# Substitutions in a minibinder against TsaE

The target is the tRNA threonylcarbamoyladenosine biosynthesis protein TsaE from Flavobacteriales.

Target sequence: MNLNYSLKEINLASEFIISNSKTNCFLFFGPVGIGKTTLIKELCTDLGVKDLVSSPTFSIINKYKTNNDFIYHMDLFRLEKVDEITDAGIIEYLDKGKKLIIEWPEILLENFNFNCTKINMEIIDEKTRKLHLKNEFF

Starting binder, the initial parent: MSLVEQFDELLQLAIKTAEFLVEAIRNGSSKQKIDAIATRLKYLIQSLEYFKKQIIEQARRELGQ

Co-folded model of the target and the binder:
Amino acid sequence: MNLNYSLKEINLASEFIISNSKTNCFLFFGPVGIGKTTLIKELCTDLGVKDLVSSPTFSIINKYKTNNDFIYHMDLFRLEKVDEITDAGIIEYLDKGKKLIIEWPEILLENFNFNCTKINMEIIDEKTRKLHLKNEFF
Amino acid sequence: MSLVEQFDELLQLAIKTAEFLVEAIRNGSSKQKIDAIATRLKYLIQSLEYFKKQIIEQARRELGQ
């Protein structure tokens, strides 16, 4: 399912994700400069996060408190091998059903199947983005 | 880190990812694995295009002032 939105309408993009997501695991796809982190900040705000949201490094999981739970935010951009995934303990978070936001998730998808909501971002023009959302169940 | 250094880091990751893709195809890896590597490569290439534009724009400002 798709949404076109302007950067002024980032709140509509966040609402679209929340309304259509059926999993606790949000996978964000898209190039540098497309606005993934900006959308993730809005999504985190709408989910009740009050902390400062920023892109983590691959070796650090950012943990954000909500009213009743936590959100774990990862960026896998610099990971090259599956062994680094297992060494970082990422599979344990998937198995425990934690609420996850993962940027550059492709390396996870090479060898692992898990319930997730895939969010692919594309540029339409300077001010307009396209968001494609797909829930996948295993 | 400068724009050129960021471009170079992305370039090295894109080269490695392209090599992984070729290896996966030659080894008869699963469609799932090949699709994941190809998707990563696609977004790395788009990221290189983004930094290329930023580098050109910076150079124009510095020379065209």

Every structure and binding outcome here is predicted by computation, and none has been measured.

## Helix 1 beside target Arg78

Round 1. What happens when Glu9Lys reverses a charge on the binder's first helix?

Result: The variant is predicted to bind more weakly than the parent. Binder Glu9 forms a salt bridge with target Arg78, whereas lysine puts a positive charge near that same arginine. Trading attraction for repulsion is the likely cause, and the parent keeps its glutamate.

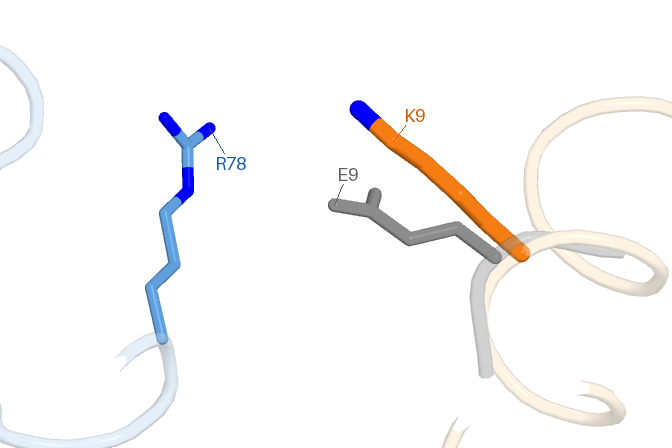
Glu9Lys beside target Arg78, with the old side chain in gray, the new one in orange and the target in blue. These views use one predicted model apiece and draw its polar contacts as dashes; some don't hold up in repeat predictions, and the text doesn't count them.

## The middle of helix 2

Round 2. How does Tyr43Leu, which puts a branched aliphatic side chain in place of an aromatic one, affect the binder?

Result: It underperforms the parent in silico. Binder Tyr43 lies against target Phe29, Gly30, Pro31 and Trp104 and hydrogen-bonds to Asn120. Leucine loses Pro31 and the hydrogen bond while keeping the rest. It may cover this largely nonpolar patch less well than a flat ring does.

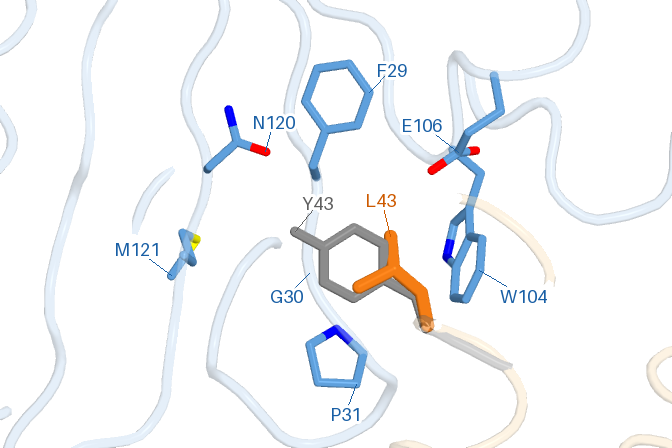
Tyr43Leu among target Phe29, Gly30, Pro31, Trp104 and Asn120.

Round 3. One turn along the helix, what does Ser47Met do?

Result: The predicted loss is large. Binder Ser47 rests against target Val32 and hydrogen-bonds to its backbone. With methionine, the model cannot place the binder reliably, so the new contacts are unknown. Methionine lacks the hydroxyl for that bond and is probably too long for a position so near the target loop.

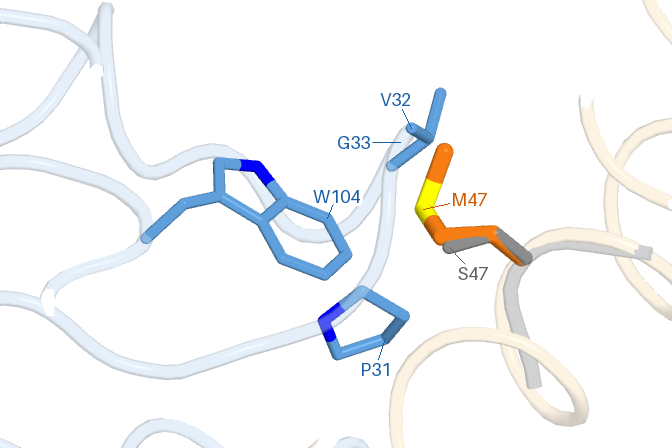
Ser47Met laid onto the parent's pose, near target Pro31, Val32, Gly33 and Trp104.

Round 4. What follows when Arg40Trp exchanges a flexible, charged side chain for an indole ring?

Result: By the model, the variant is far less likely to bind. Binder Arg40 donates a hydrogen bond to the backbone of target Phe77 and lies along Glu106. No dependable complex emerges with tryptophan, which presumably cannot copy arginine's reach and offers no positive charge to the neighbouring acid.

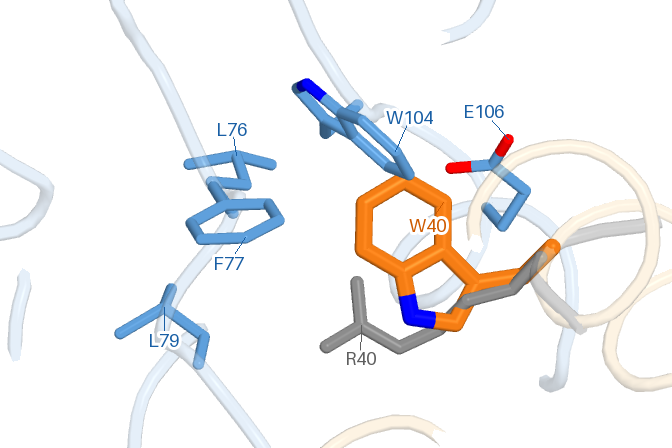
Arg40Trp laid onto the parent's pose, with target Leu76, Phe77, Trp104 and Glu106.

Round 5. Tyr43Phe removes only a hydroxyl group from the binder. How does it compare?

Result: Predicted binding is about the same, and the parent stays as it is. Phenylalanine gives up the hydrogen bond to target Asn120 but still meets Phe29, Gly30, Pro31 and Trp104. The hydrogen bond therefore seems dispensable, which points to shape and packing as leucine's problem in round 2.

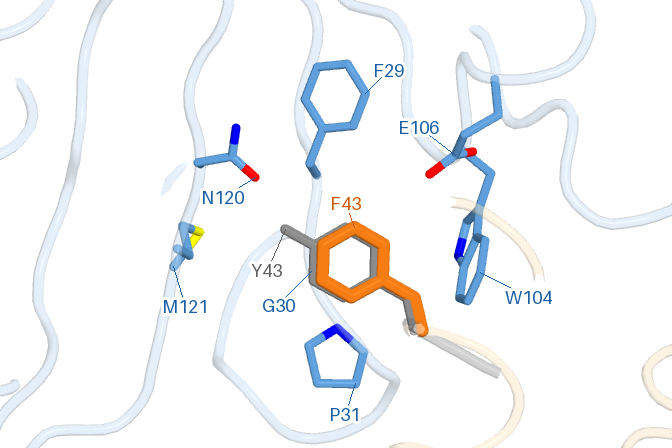
Tyr43Phe with target Phe29, Gly30, Pro31, Trp104 and Asn120.

Round 6. What is the effect of Gln46Phe, which offers an aromatic ring to a target proline?

Result: The modelled interaction gets weaker. Binder Gln46 touches target Pro31, and so does the phenylalanine, so the contacts do not explain the difference. Aromatic rings often stack well on proline, but that general tendency brings no benefit here.

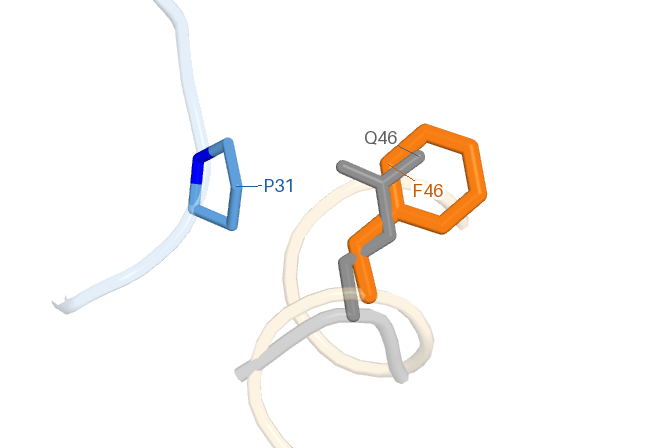
Gln46Phe next to target Pro31.

Round 7. How does the binder fare with Tyr43Asn, a change to a small polar amide?

Result: This is a predicted loss. Asparagine still reaches target Gly30, Pro31 and Trp104, but tyrosine's contact with Phe29 and its hydrogen bond to Asn120 are gone. Since phenylalanine manages without that bond, reduced packing is the likelier cost in this parent.

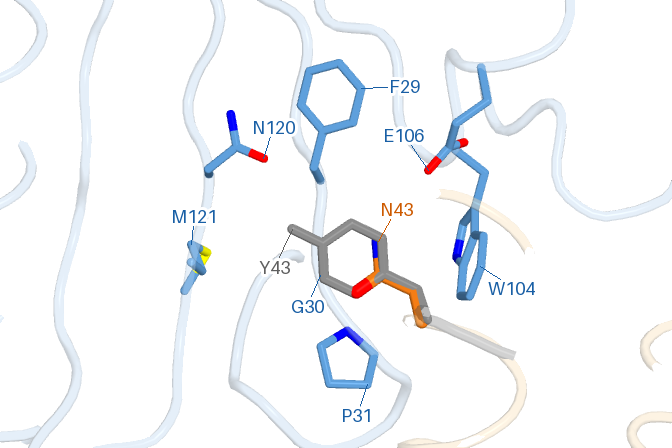
Tyr43Asn among target Phe29, Gly30, Pro31, Trp104 and Asn120.

## The start of helix 2, facing target Leu109 to Asn113

Round 8. What does Gln32Tyr do near the beginning of the binder's second helix?

Result: The variant is predicted to bind far more weakly. Binder Gln32 hydrogen-bonds to the backbone of target Leu109 and Phe112, and also to Asn113. With tyrosine, the binder's placement becomes uncertain. A slim amide can donate and accept hydrogen bonds in several directions, an arrangement that a bulky phenol is unlikely to reproduce.

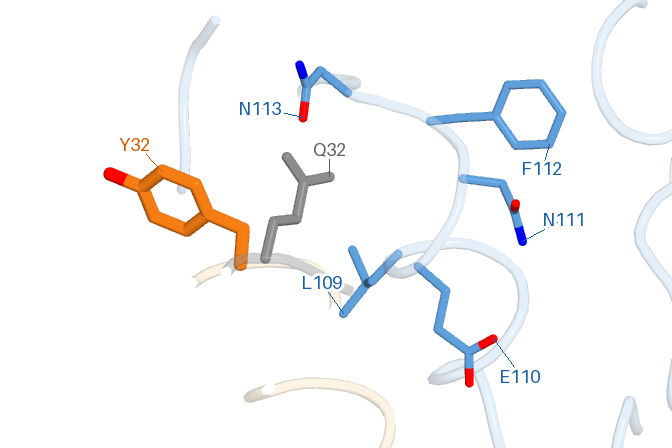
Gln32Tyr beside target Leu109, Phe112 and Asn113.

Round 9. Ala36Gly takes a single methyl group off the binder. What is the outcome?

Result: It underperforms the parent by a wide margin in silico. Binder Ala36 nestles against target Leu109 and Glu110, while glycine only grazes Glu106 and Glu110. The methyl probably fills a small space between the proteins. Glycine also tends to destabilize helices, which may add to the cost.

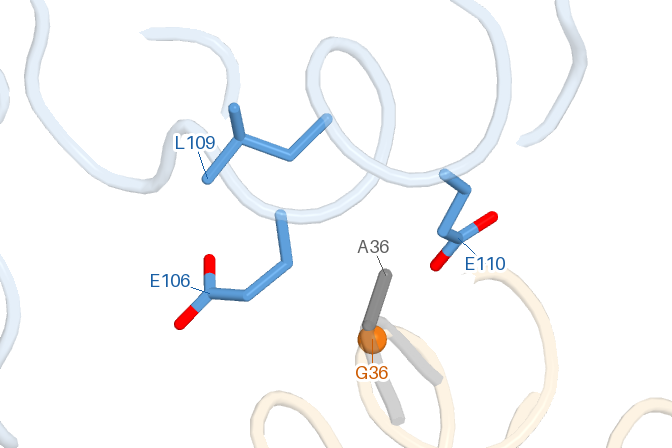
Ala36Gly facing target Glu106, Leu109 and Glu110.

Round 10. How does Lys33Tyr, a swap from a basic side chain to an aromatic one, change the prediction?

Result: The modelled interaction gets much weaker. Binder Lys33 lies against target Glu110, and the tyrosine variant yields no trustworthy arrangement to compare with it. Although the lysine makes no salt bridge in the model, its charge and flexibility may suit this acidic neighbour better than a rigid, neutral ring.

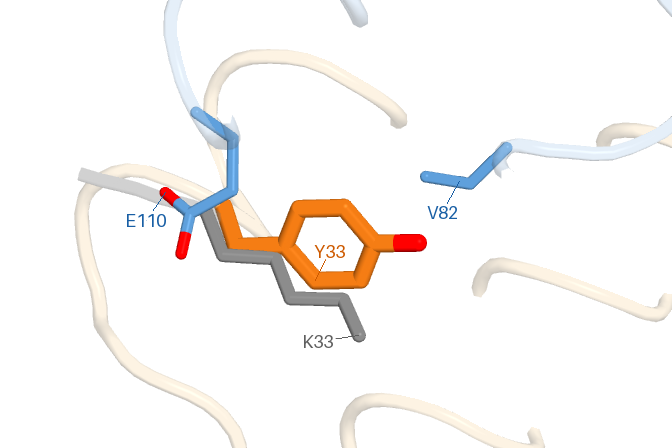
Lys33Tyr with target Val82 and Glu110.

## The patch around target Trp104

Round 11. What happens when Tyr43Met gives the binder a flexible hydrophobic side chain here?

Result: A large predicted loss follows. Methionine keeps tyrosine's contacts with target Gly30, Pro31 and Trp104 and loses those with Phe29 and Asn120. That fits a preference for a ring in this parent. However, asparagine touches the same residues at a smaller cost, so the contacts leave the size of the drop unexplained.

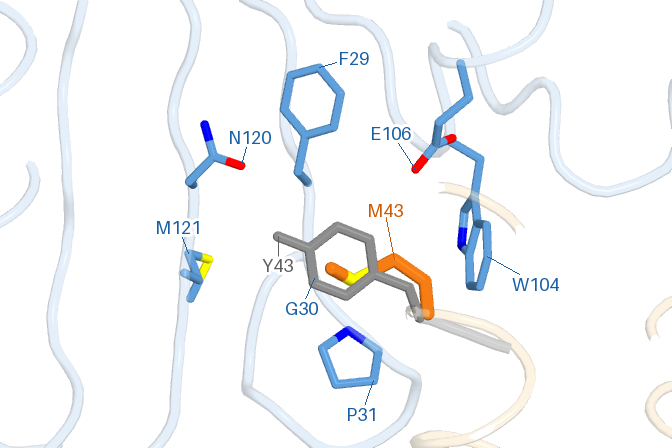
Tyr43Met among target Phe29, Gly30, Pro31, Trp104 and Asn120.

Round 12. At the next binder position, what comes of Leu44Asp?

Result: The model rates the variant far less likely to bind. Binder Leu44 sits against the aromatic target residues Phe77 and Trp104, and with aspartate no convincing complex is found. A carboxylate here would probably have to shed water without gaining a charged partner, while also giving up leucine's hydrophobic packing.

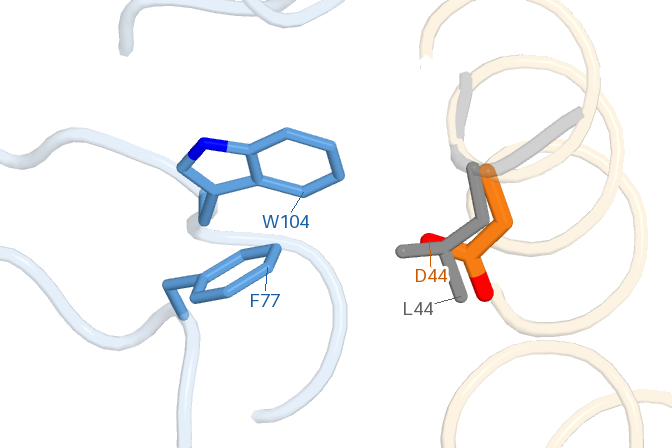
Leu44Asp laid onto the parent's pose, beside target Phe77 and Trp104.

## Around target Glu110

Round 13. Ala36Lys places a positive binder side chain near target glutamates. How does it perform?

Result: It underperforms severely in silico. The parent's alanine fits against target Leu109 and Glu110, but the lysine variant cannot be positioned with any certainty. The charges look complementary, so lack of room is the more plausible explanation.

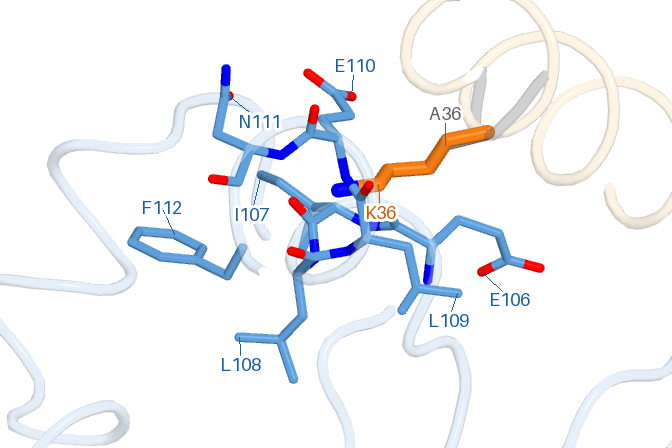
Ala36Lys laid onto the parent's pose, with target Glu106, Leu109 and Glu110.

Round 14. What does Ala36Arg do at the same position?

Result: The variant is predicted to bind much more weakly. Arginine loses alanine's contact with target Leu109, touches Glu106, Ile107 and Glu110, and forms a salt bridge with Glu110, but the whole binder shifts. Binder Leu10 moves from target Phe77 to Val32, and binder Arg40 gains packing against target Phe77 and Trp104. The salt bridges from binder Glu9 to target Arg78 and from binder Lys16 to target Glu80 break.

A new salt bridge can thus come at the expense of contacts elsewhere. Together, glycine, lysine and arginine suggest that position 36 needs a side chain but has space for only a small one. The starting binder remains the parent.

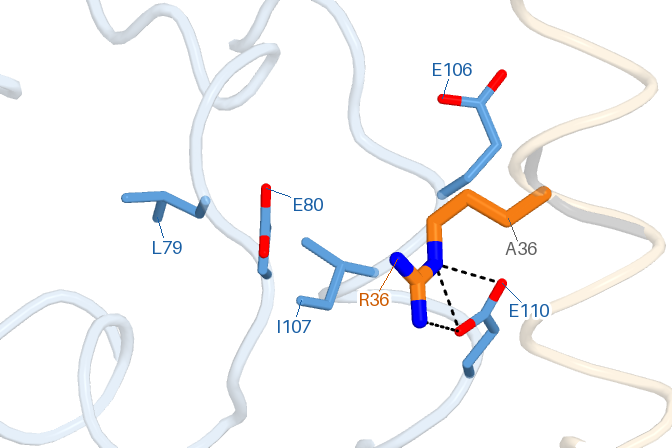
Ala36Arg with the parent laid onto the new pose, near target Glu80, Glu106, Ile107 and Glu110.

Round 15. What happens when Phe20Arg introduces a positive charge on the binder's first helix?

Result: The variant is predicted to bind more tightly and becomes the parent. Binder Phe20 only brushes target Glu80, whereas arginine reaches Glu110 and forms a salt bridge. The partner is the same as in round 14, but no contacts are lost elsewhere, probably because position 20 has room for a long side chain.

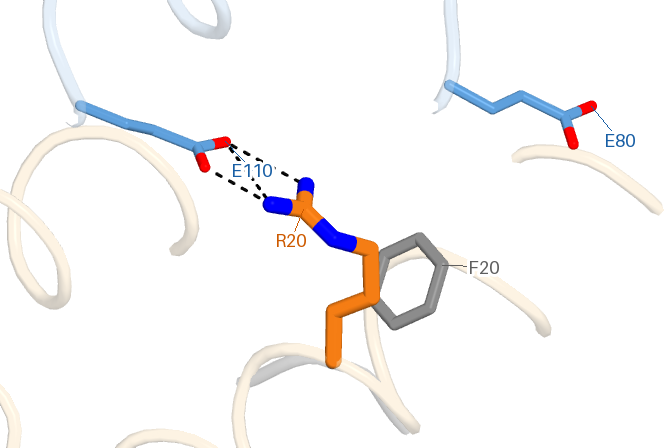
Phe20Arg with target Glu80 and Glu110.

## The aromatic surface at target Phe77 and Trp104

Round 16. With Arg20 in the parent, what is the effect of shortening a binder side chain by Leu10Ala?

Result: It outperforms the parent in silico and is carried forward along with Arg20. Binder Leu10 presses against target Phe77, which alanine hardly reaches. Meanwhile binder Glu9 adds close packing to its salt bridge with target Arg78. The smaller residue may let helix 1 settle more comfortably against this loop, so an existing hydrophobic contact is not always worth keeping.

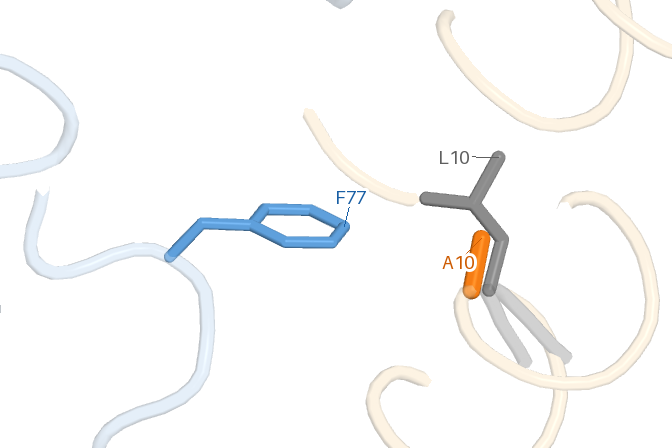
Leu10Ala beside target Phe77.

Round 17. How does Tyr43Asn fare in a parent that carries Ala10 and Arg20?

Result: The modelled interaction is essentially unchanged, and the parent keeps Tyr43. As in round 7, asparagine retains target Gly30, Pro31 and Trp104 and loses Phe29 and Asn120. This time binder Ala36 also gains a contact with target Glu106. The helix 1 substitutions may make the binder less reliant on the ring, though this comparison cannot separate their roles. The cost of a substitution can depend on the rest of the sequence.

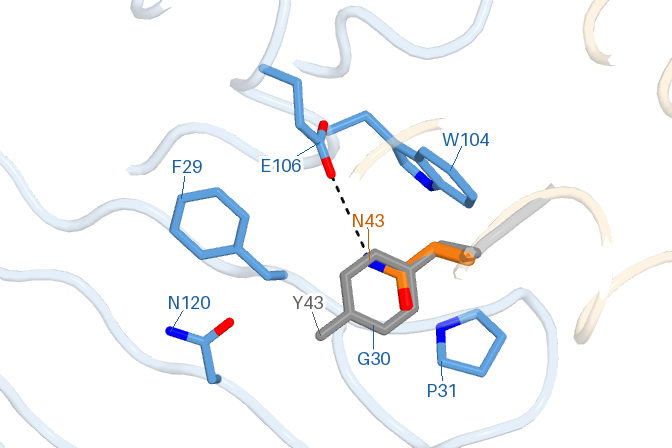
Tyr43Asn with target Phe29, Gly30, Pro31, Trp104, Glu106 and Asn120.

## The whole interface

The best design combines Leu10Ala and Phe20Arg. It far outperforms the starting binder in silico, and its interface is predicted with confidence.

Final sequence: MSLVEQFDEALQLAIKTAERLVEAIRNGSSKQKIDAIATRLKYLIQSLEYFKKQIIEQARRELGQ

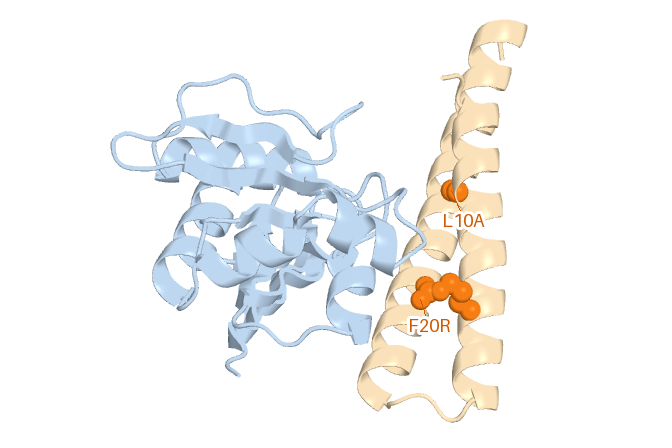
The final complex, with the target in pale blue, the binder in pale orange and the side chains changed by Leu10Ala and Phe20Arg as orange spheres.

The predictions favor a binder whose second helix fits closely and hydrogen-bonds to the target's backbone. Binder Gln32 does this at target Leu109 and Phe112, binder Arg40 at target Phe77, and binder Ser47 at target Val32. Each was tested with just one replacement, but each replacement brings a large predicted loss. Binder position 36 does best with alanine, and position 33 prefers lysine to tyrosine.

On the nonpolar surface, the model favors a hydrophobic residue such as binder Leu44 against target Phe77 and Trp104. Tyrosine or phenylalanine is the safest choice at binder position 43, although asparagine is tolerated once Ala10 and Arg20 are present. On helix 1, the favored pattern is a small residue at position 10 and complementary charges: binder Glu9, Lys16 and Arg20 pair with target Arg78, Glu80 and Glu110, respectively. Lys16 was never varied, so its role is inferred from the structure.

The predictions argue against a positive charge at binder position 9, an acid at 44, glycine or long basic side chains at 36, leucine or methionine at 43, and methionine at 47. They also disfavor the aromatic rings tried at 32, 33, 40 and 46. An added charge fares best where it can reach its partner without displacing the rest of the binder.